A glutamate sat at the heart of this site, projecting from a helix toward a lysine and an arginine of the starting nanobody. It belonged to our target, a DUF2007 domain-containing protein from Bacteroidota.

The target sequence: MKNSDEITLLYTCSEIDAQVIKDMLEENQIGAMVINSMNSGLVAGFSGGLQGIESKVFVAEKDIDKAKEILEEFKNSLSTES

The starting nanobody: QVQLQESGGGLVQSGGSLRLSCAASRNIRILILVGWYRQAPGNQRELVASILNSGVTNYVDSVKGRFTISRDIAENTVYLQMNSLNPEDTAVYYCKGRQLIRHRLIAYWGKGTQVTVSS

In silico complex, binder last:
């Protein structure tokens, strides 16, 4: 049974890219929630500011198919940028 | 740098049609996303329609079936065909282009064109 009101993970990426994807989604009437988290880096000697920031982009299940089309546009633009 | 210039606005009777043009100063395909926005007095600027570089379109519910966004790559122009206009469509219409460069999404705005729909 499909729950169209639930959020689902669309993509995991850098904070900068997540913000770009969120902007594109919102300009297509798709609400997006970006959750940032810090993942563990090197074992010893690692300090907080040196960890990589991982961002997860969530959209409502009802929007996932269109959101994937927008995500593909983003990915394709990066590969043809240079 | 991309410059966007809207045209095609004006005064039209309710039920009438207008076609807006958004001409770009450079190859329109460098814009990953082009959108039409509108702003009525006292309101925030709102999305009307958008088109991705792939050709995928999106419309807000209030204009579905009445407005069509399209583009002509050879002319570097994005269009908004507006049919069955009503007074609630009265606003300044803006063209917005987005360019993705090295993980940054840059916005370019046109100056706007006035659309006035009389009853």
């Amino acid at each position: 049974m499909k729950n169209s009101d639930e959020i689902t993970l669309l993509y995991t990426c850098s904070e900068i890219d997540a913000q770009v994807i969120k902007d594109m989604l919102e300009e297509n009437q798709i609400g997006a929630m970006v959750i940032n988290s810090m993942n563990s880096g090197l074992v010893a000697g690692f300090s907080g500011g040196l960890q990589g920031i991982e961002s997860k982009v969530f959209v409502a299940e009802k929007d996932i198919d269109k959101a994937k089309e927008i995500l593909e546009e983003f990915k394709n633009s990066l590969s043809t940028e240079s | 740098q991309v410059q966007l210039q809207e045209s095609g606005g004006g005064l039209v009777q309710s039920g009438g049609s207008l076609r807006l043009s958004c001409a770009a100063s450079r190859n329109i395909r460098i814009l990953i996303l082009v959108g039409w926005y509108r702003q009525a007095p006292g309101n925030q600027r709102e999305l009307v329609a958008s088109i991705l570089n792939s050709g995928v379109t999106n419309y807000v519910d209030s204009v579905k079936g009445r407005f069509t966004i399209s583009r002509d790559i050879a002319e570097n122009t994005v269009y908004l065909q507006m049919n069955s206009l009503n007074p609630e469509d009265t606003a300044v219409y803006y063209c917005k282009g987005r360019q993705l460069i090295r993980h940054r999404l840059i916005a370019y705005w046109g100056k706007g064109t006035q659309v006035t729909v009389s009853s």

Nothing here was measured: the complexes were predicted, and each mutation was judged by scoring the modelled interface. Numbering runs sequentially along each chain, with no antibody scheme.

## Step 1: I101V

We begin in the binder's CDR3, where I101V shortened an isoleucine that only grazed the target's Glu81. The mutation was predicted to be neutral, and the starting design remained the baseline. Valine made no lasting contact, but there had probably been little to lose.

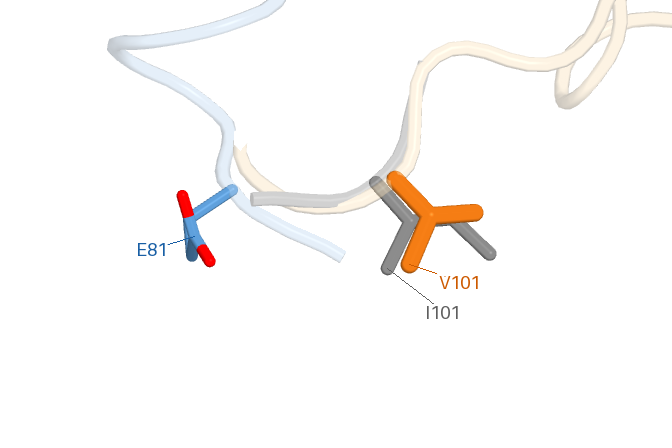
I101V near the target's Glu81, with the old side chain in gray, the new one in orange and target residues in blue. Throughout, dashed lines are the polar contacts of just the one model drawn; the text follows the consensus of the predictions, so the two can differ.

## Step 2: S50Y and I101F

I101F was paired with S50Y, which replaced a CDR2 serine hydrogen-bonded to the target's Asn28 and Glu27 backbone. The predicted effect was negative, and both were dropped. The nanobody could not be placed reliably. Tyrosine may have been too large for the serine's space, though phenylalanine could have contributed.

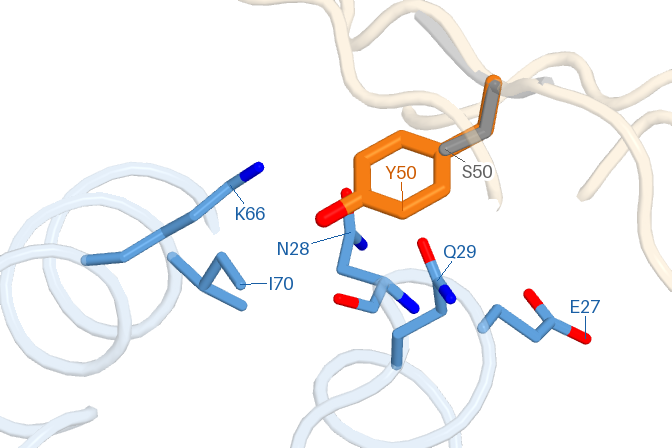
S50Y laid onto the earlier pose, near the target's Glu27, Asn28 and Gln29.

## Step 3: N58T and H103R

N58T changed a CDR2 asparagine that rested against the target's Asn28 and hydrogen-bonded to Gln29. H103R changed a CDR3 histidine that hydrogen-bonded to the target's Asp17 and touched Leu78. This variant was predicted to bind more tightly and became the baseline.

Thr58 hydrogen-bonded to the target's Asn28 and Lys66, while Arg103 formed a salt bridge with Asp17 and lay against Ile16 and Leu78. Elsewhere, the binder's Tyr37 gained a hydrogen bond to Glu27, our central glutamate, and its Asn53 lost a backbone bond to the target's Glu73. Arginine's long stem and charged tip plausibly suited an acid flanked by hydrophobic residues, but neither mutation was tested alone.

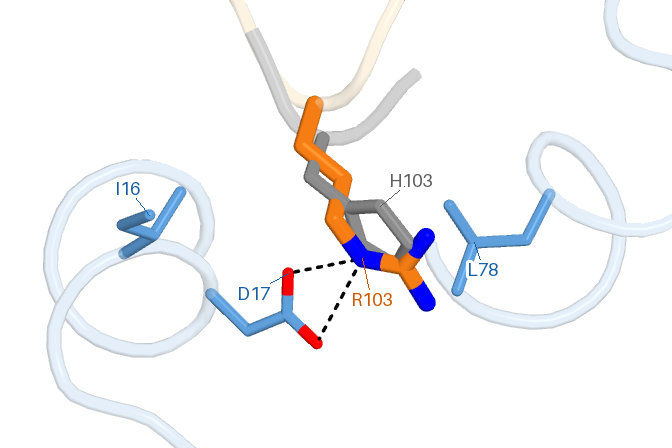
H103R beside the target's Ile16, Asp17 and Leu78.

## Step 4: N53Y and R98Y

N53Y replaced an asparagine that now just brushed the target's Glu73, and R98Y replaced a CDR3 arginine salt-bridged to Asp23 and Glu27. The pair was predicted to be strongly deleterious and was discarded. No dependable model emerged, but removing a positive charge between two acids was a likely cause.

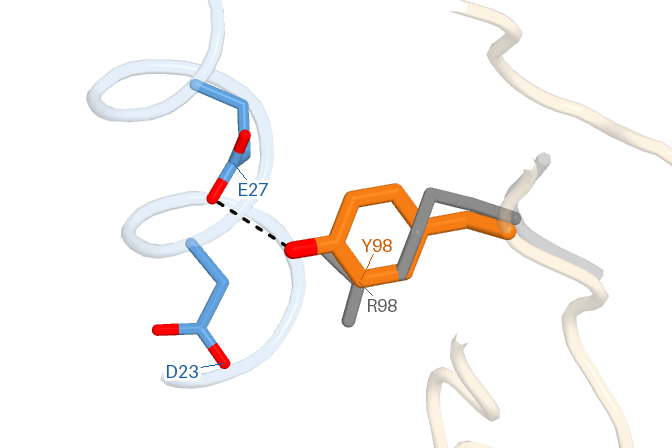
R98Y beside the target's Asp23 and Glu27.

## Step 5: I32H and S54W

I32H altered a CDR1 isoleucine nestled against the target's Met24, Glu73 and Ser77. S54W altered a CDR2 serine that held the same Glu73 through backbone and side-chain hydrogen bonds. By the score, the result was far inferior, and the baseline stood. The binding geometry was uncertain; either a polar ring in place of isoleucine or a bulky indole in place of a hydroxyl could have spoiled the fit.

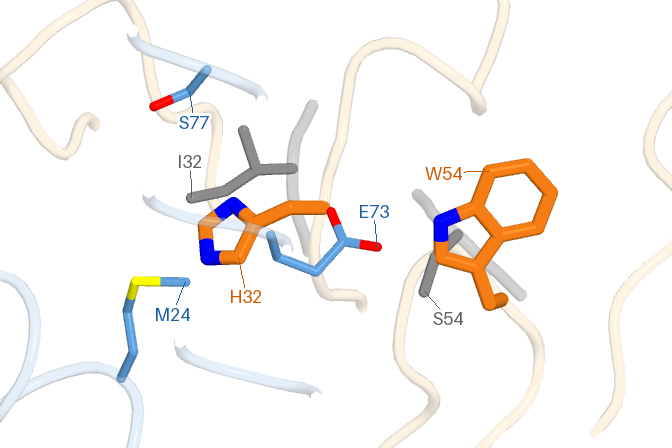
I32H and S54W with the target's Met24, Glu73 and Ser77.

## Step 6: R103L

R103L exchanged the arginine that spanned the target's Ile16, Asp17 and Leu78 for leucine. The predicted effect was strongly negative, so arginine stayed. Although no trustworthy complex was obtained, this single mutation suggested that hydrophobicity was not enough here: leucine offered Asp17 neither a salt bridge nor the hydrogen bond histidine had made.

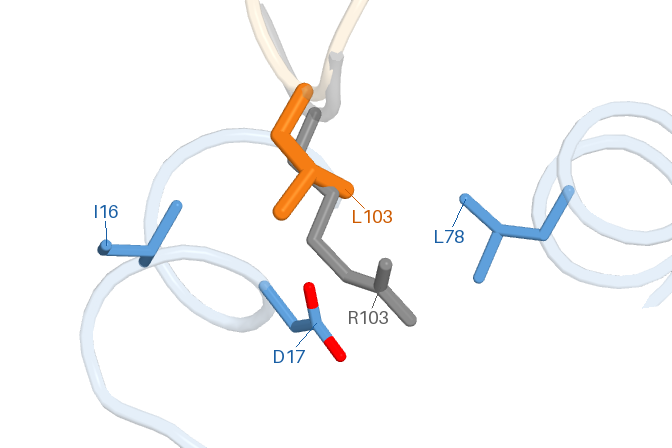
R103L beside the target's Ile16, Asp17 and Leu78.

## Step 7: L100F

L100F enlarged a CDR3 leucine that leaned on the target's Val20 and Phe74. Predicted binding was essentially unchanged, and leucine was kept. Phenylalanine retained those partners and also reached Ser77 and Leu78. This largely hydrophobic patch apparently accepted either side chain without rewarding the extra contact.

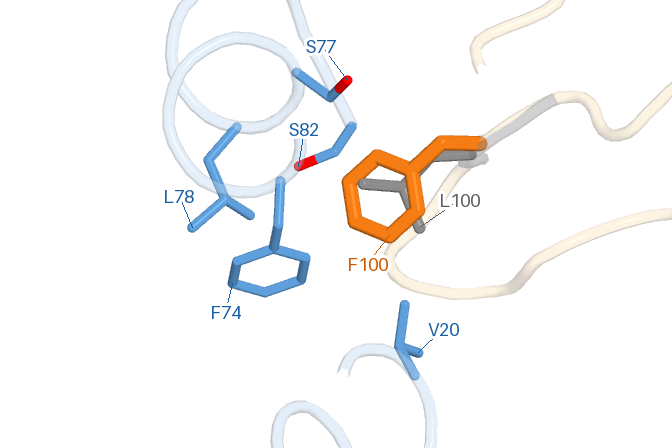
L100F among the target's Val20, Phe74, Ser77 and Leu78.

## Step 8: R98H and R103Y

R98H replaced the arginine paired with the target's Asp23 and Glu27, and R103Y the one paired with Asp17. The variant was predicted to bind far more weakly and was set aside. Its orientation was unresolved. Since histidine is mostly uncharged and tyrosine neutral, both sets of salt bridges were probably lost.

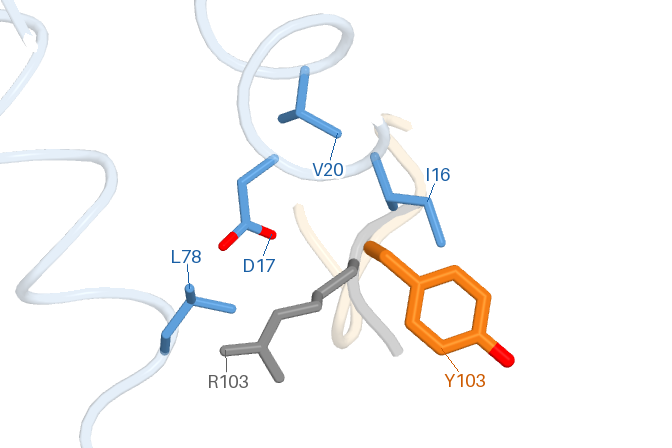
R103Y near the target's Ile16, Asp17, Val20 and Leu78.

## Step 9: R98H and R103V

The same arginines, facing the same target acids, were next changed by R98H and R103V. This pair too was far inferior by the score, leaving the baseline intact. Again there was no credible placement. A small branched side chain seemed no better than an aromatic one at replacing the charge.

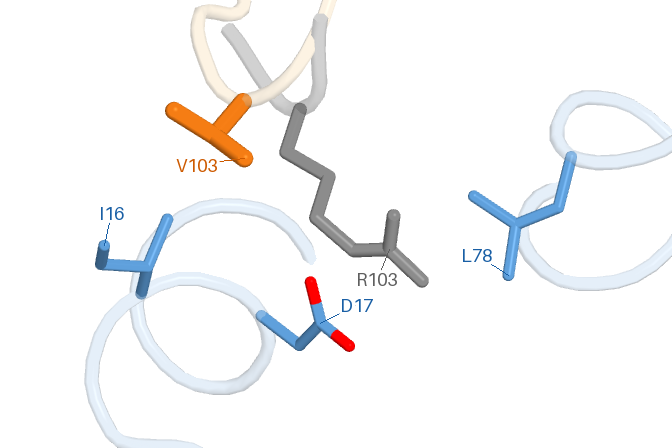
R103V near the target's Ile16, Asp17 and Leu78.

## Step 10: L52V

L52V trimmed a CDR2 leucine lying against the target's Ile70 and Glu73. The predicted effect was neutral, and the mutation was not adopted. Valine lost touch with Ile70, while the binder's Asn53 regained its backbone bond to Glu73, so the changes may have cancelled out.

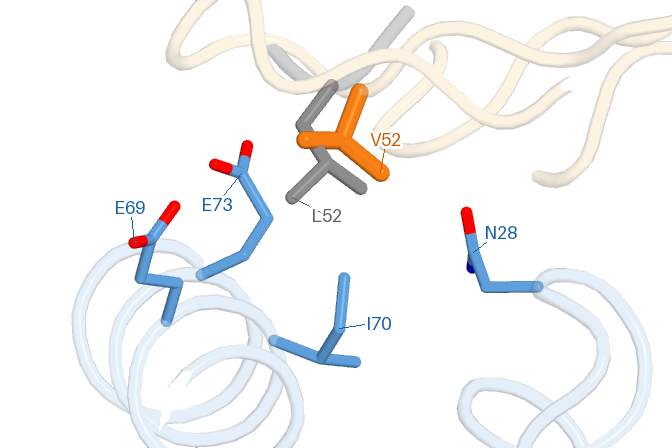
L52V with the target's Asn28, Glu69, Ile70 and Glu73.

## Step 11: N53S and L105A

N53S changed the asparagine skimming the target's Glu73, and L105A cut back a CDR3 leucine that covered Val20 and Asp23. Together they were predicted to be highly deleterious, and neither was kept. The model was too uncertain to read, but lost leucine packing seemed the likelier explanation.

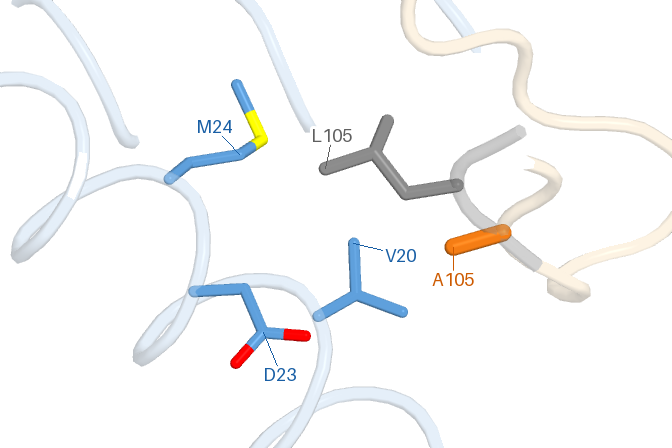
L105A opposite the target's Val20, Asp23 and Met24.

## Step 12: R29S and N53K

R29S removed a CDR1 arginine with no stable target contact, while N53K replaced the asparagine at the fringe of the target's Glu73. The combination was superior by the score and became the baseline.

Ser29 likewise had no steady partner and Lys53 only grazed Glu73, although the binder's Val56 gained contact with the target's Lys66. These contacts did little to explain the gain. Lysine may have offered longer-range attraction to the acidic surface, but its effect was not isolated.

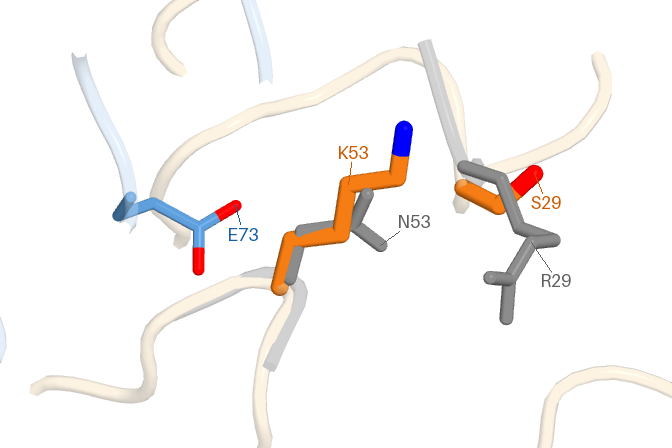
N53K and R29S, shown with the target's Glu73.

## Step 13: R98H

Now R98H came alone, replacing an arginine that in this baseline formed a salt bridge with the target's Glu27. It was predicted to bind more weakly, so arginine was retained. Histidine still touched Glu27 but made no salt bridge, and the binder's Lys96 lost its packing there. Charge, beyond simple contact, appeared to matter.

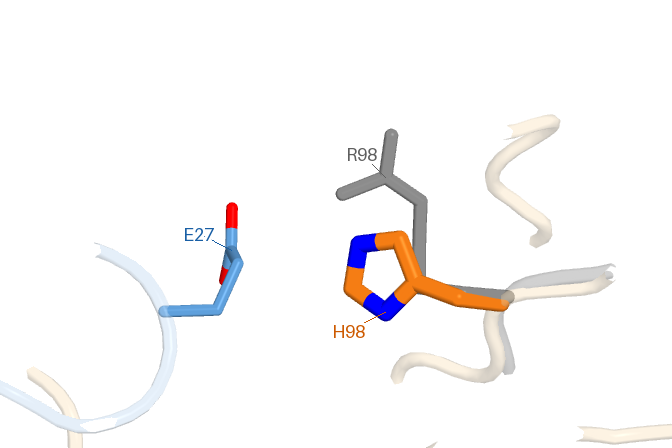
R98H beside the target's Glu27.

## Step 14: L33F and L105I

L33F changed a CDR1 leucine resting on the target's Glu27, and L105I changed the leucine against Val20. The predicted effect was large and negative, and both leucines stayed. With no reliable structure, crowding by the ring and a poor fit of isoleucine's branching both remained possible.

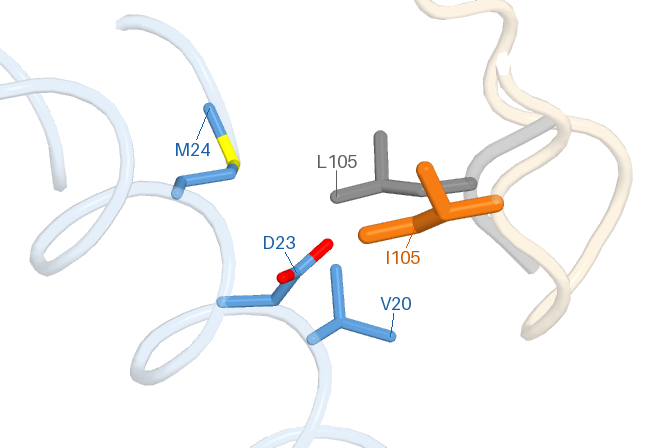
L105I opposite the target's Val20, Asp23 and Met24.

## Step 15: V56H and T57I

In CDR2, V56H replaced a valine touching the target's Lys66 and Glu69, and T57I a threonine whose backbone hydrogen-bonded to Lys66. The score placed this variant far below the baseline, and it was dropped. His56 gained a hydrogen bond to Glu69, but Ile57 made no persistent contact, and the binder's Thr58 also lost its bond to Lys66. Releasing that lysine probably outweighed the gains.

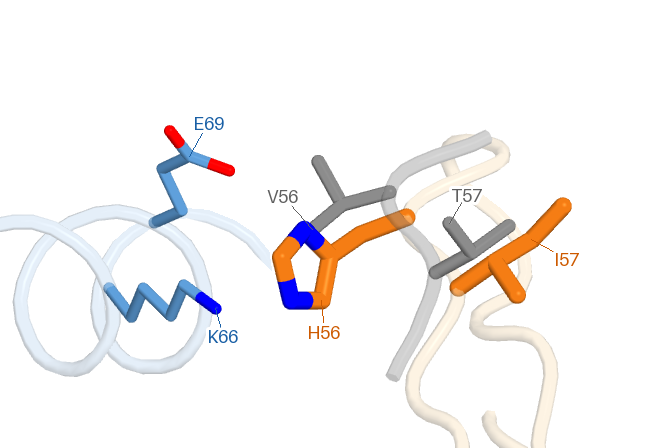
V56H and T57I near the target's Lys66 and Glu69.

## Step 16: L33M

L33M put methionine in place of the leucine against the target's Glu27. It was predicted to be beneficial and was carried forward. Methionine kept that contact and reached the target's Met24, while the binder's Arg98 and Leu105 both re-engaged Asp23. A flexible, unbranched chain may have fitted where a rigid ring could not, though phenylalanine was never tried alone.

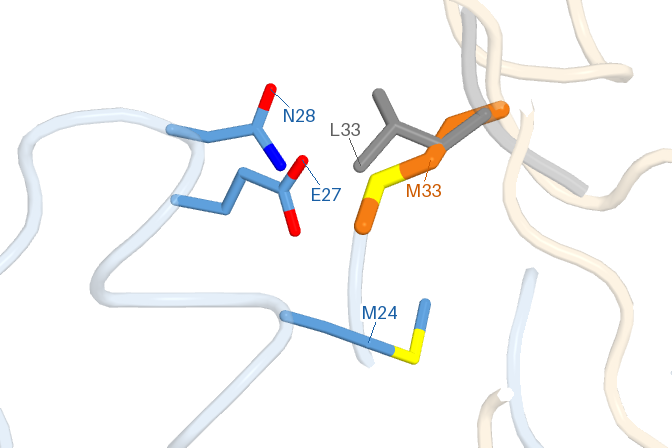
L33M among the target's Met24, Glu27 and Asn28.

## Step 17: T58D

T58D replaced the threonine that hydrogen-bonded to the target's Asn28 and Lys66 and lay against Gln29. The mutation was predicted to be deleterious and was not kept. Aspartate made a salt bridge with Lys66 and a hydrogen bond to Gln29, but let go of Asn28. That loss, or added negative charge near an acidic target, may have cost more than the bridge returned.

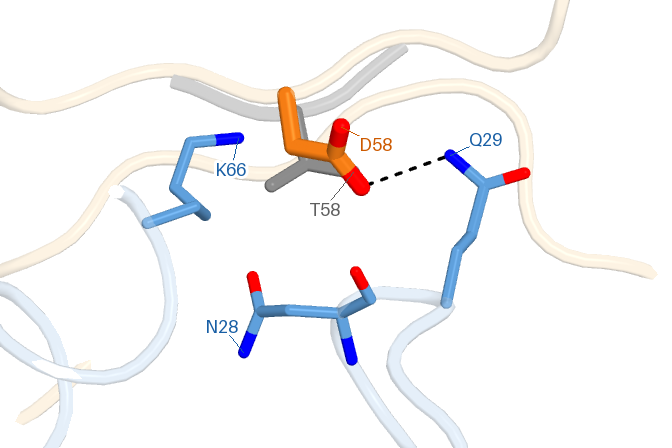
T58D beside the target's Asn28, Gln29 and Lys66.

## The design and its lessons

The best design came from step 16 and carried R29S, L33M, N53K, N58T and H103R. It was far superior to the start by the score, with a confidently modelled interface.

Its sequence: QVQLQESGGGLVQSGGSLRLSCAASRNISILIMVGWYRQAPGNQRELVASILKSGVTTYVDSVKGRFTISRDIAENTVYLQMNSLNPEDTAVYYCKGRQLIRRRLIAYWGKGTQVTVSS

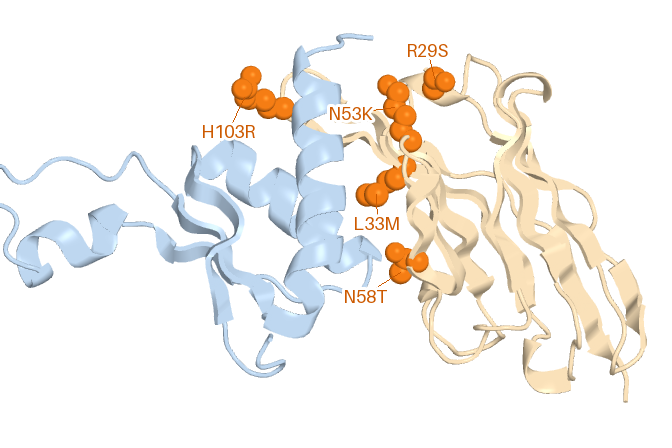
The whole final complex, with the target in pale blue, the binder in pale orange and side chains that differ from the start as orange spheres.

Above all, the predictions favored positive CDR3 side chains facing the target's acids: Arg103 at Asp17, Arg98 at Asp23 and Glu27, and the unvaried Lys96 at Glu27. They also favored hydrophobic support, with the binder's Ile32 and flexible Met33 against the target's Met24, Leu105 against Val20, and leucine or phenylalanine at position 100 against Phe74. In CDR2, the preferred designs kept small polar residues at positions 50, 54, 57 and 58, hydrogen-bonding to the target's Asn28, Lys66 and Glu73. Binder positions 52 and 101 tolerated valine.

The predictions argued against removing either arginine's charge or putting aspartate at binder position 58. Less certainly, because those mutations came in pairs, they also disfavored enlarging the small CDR2 residues, making Ile32 polar, or shortening or reshaping Leu105.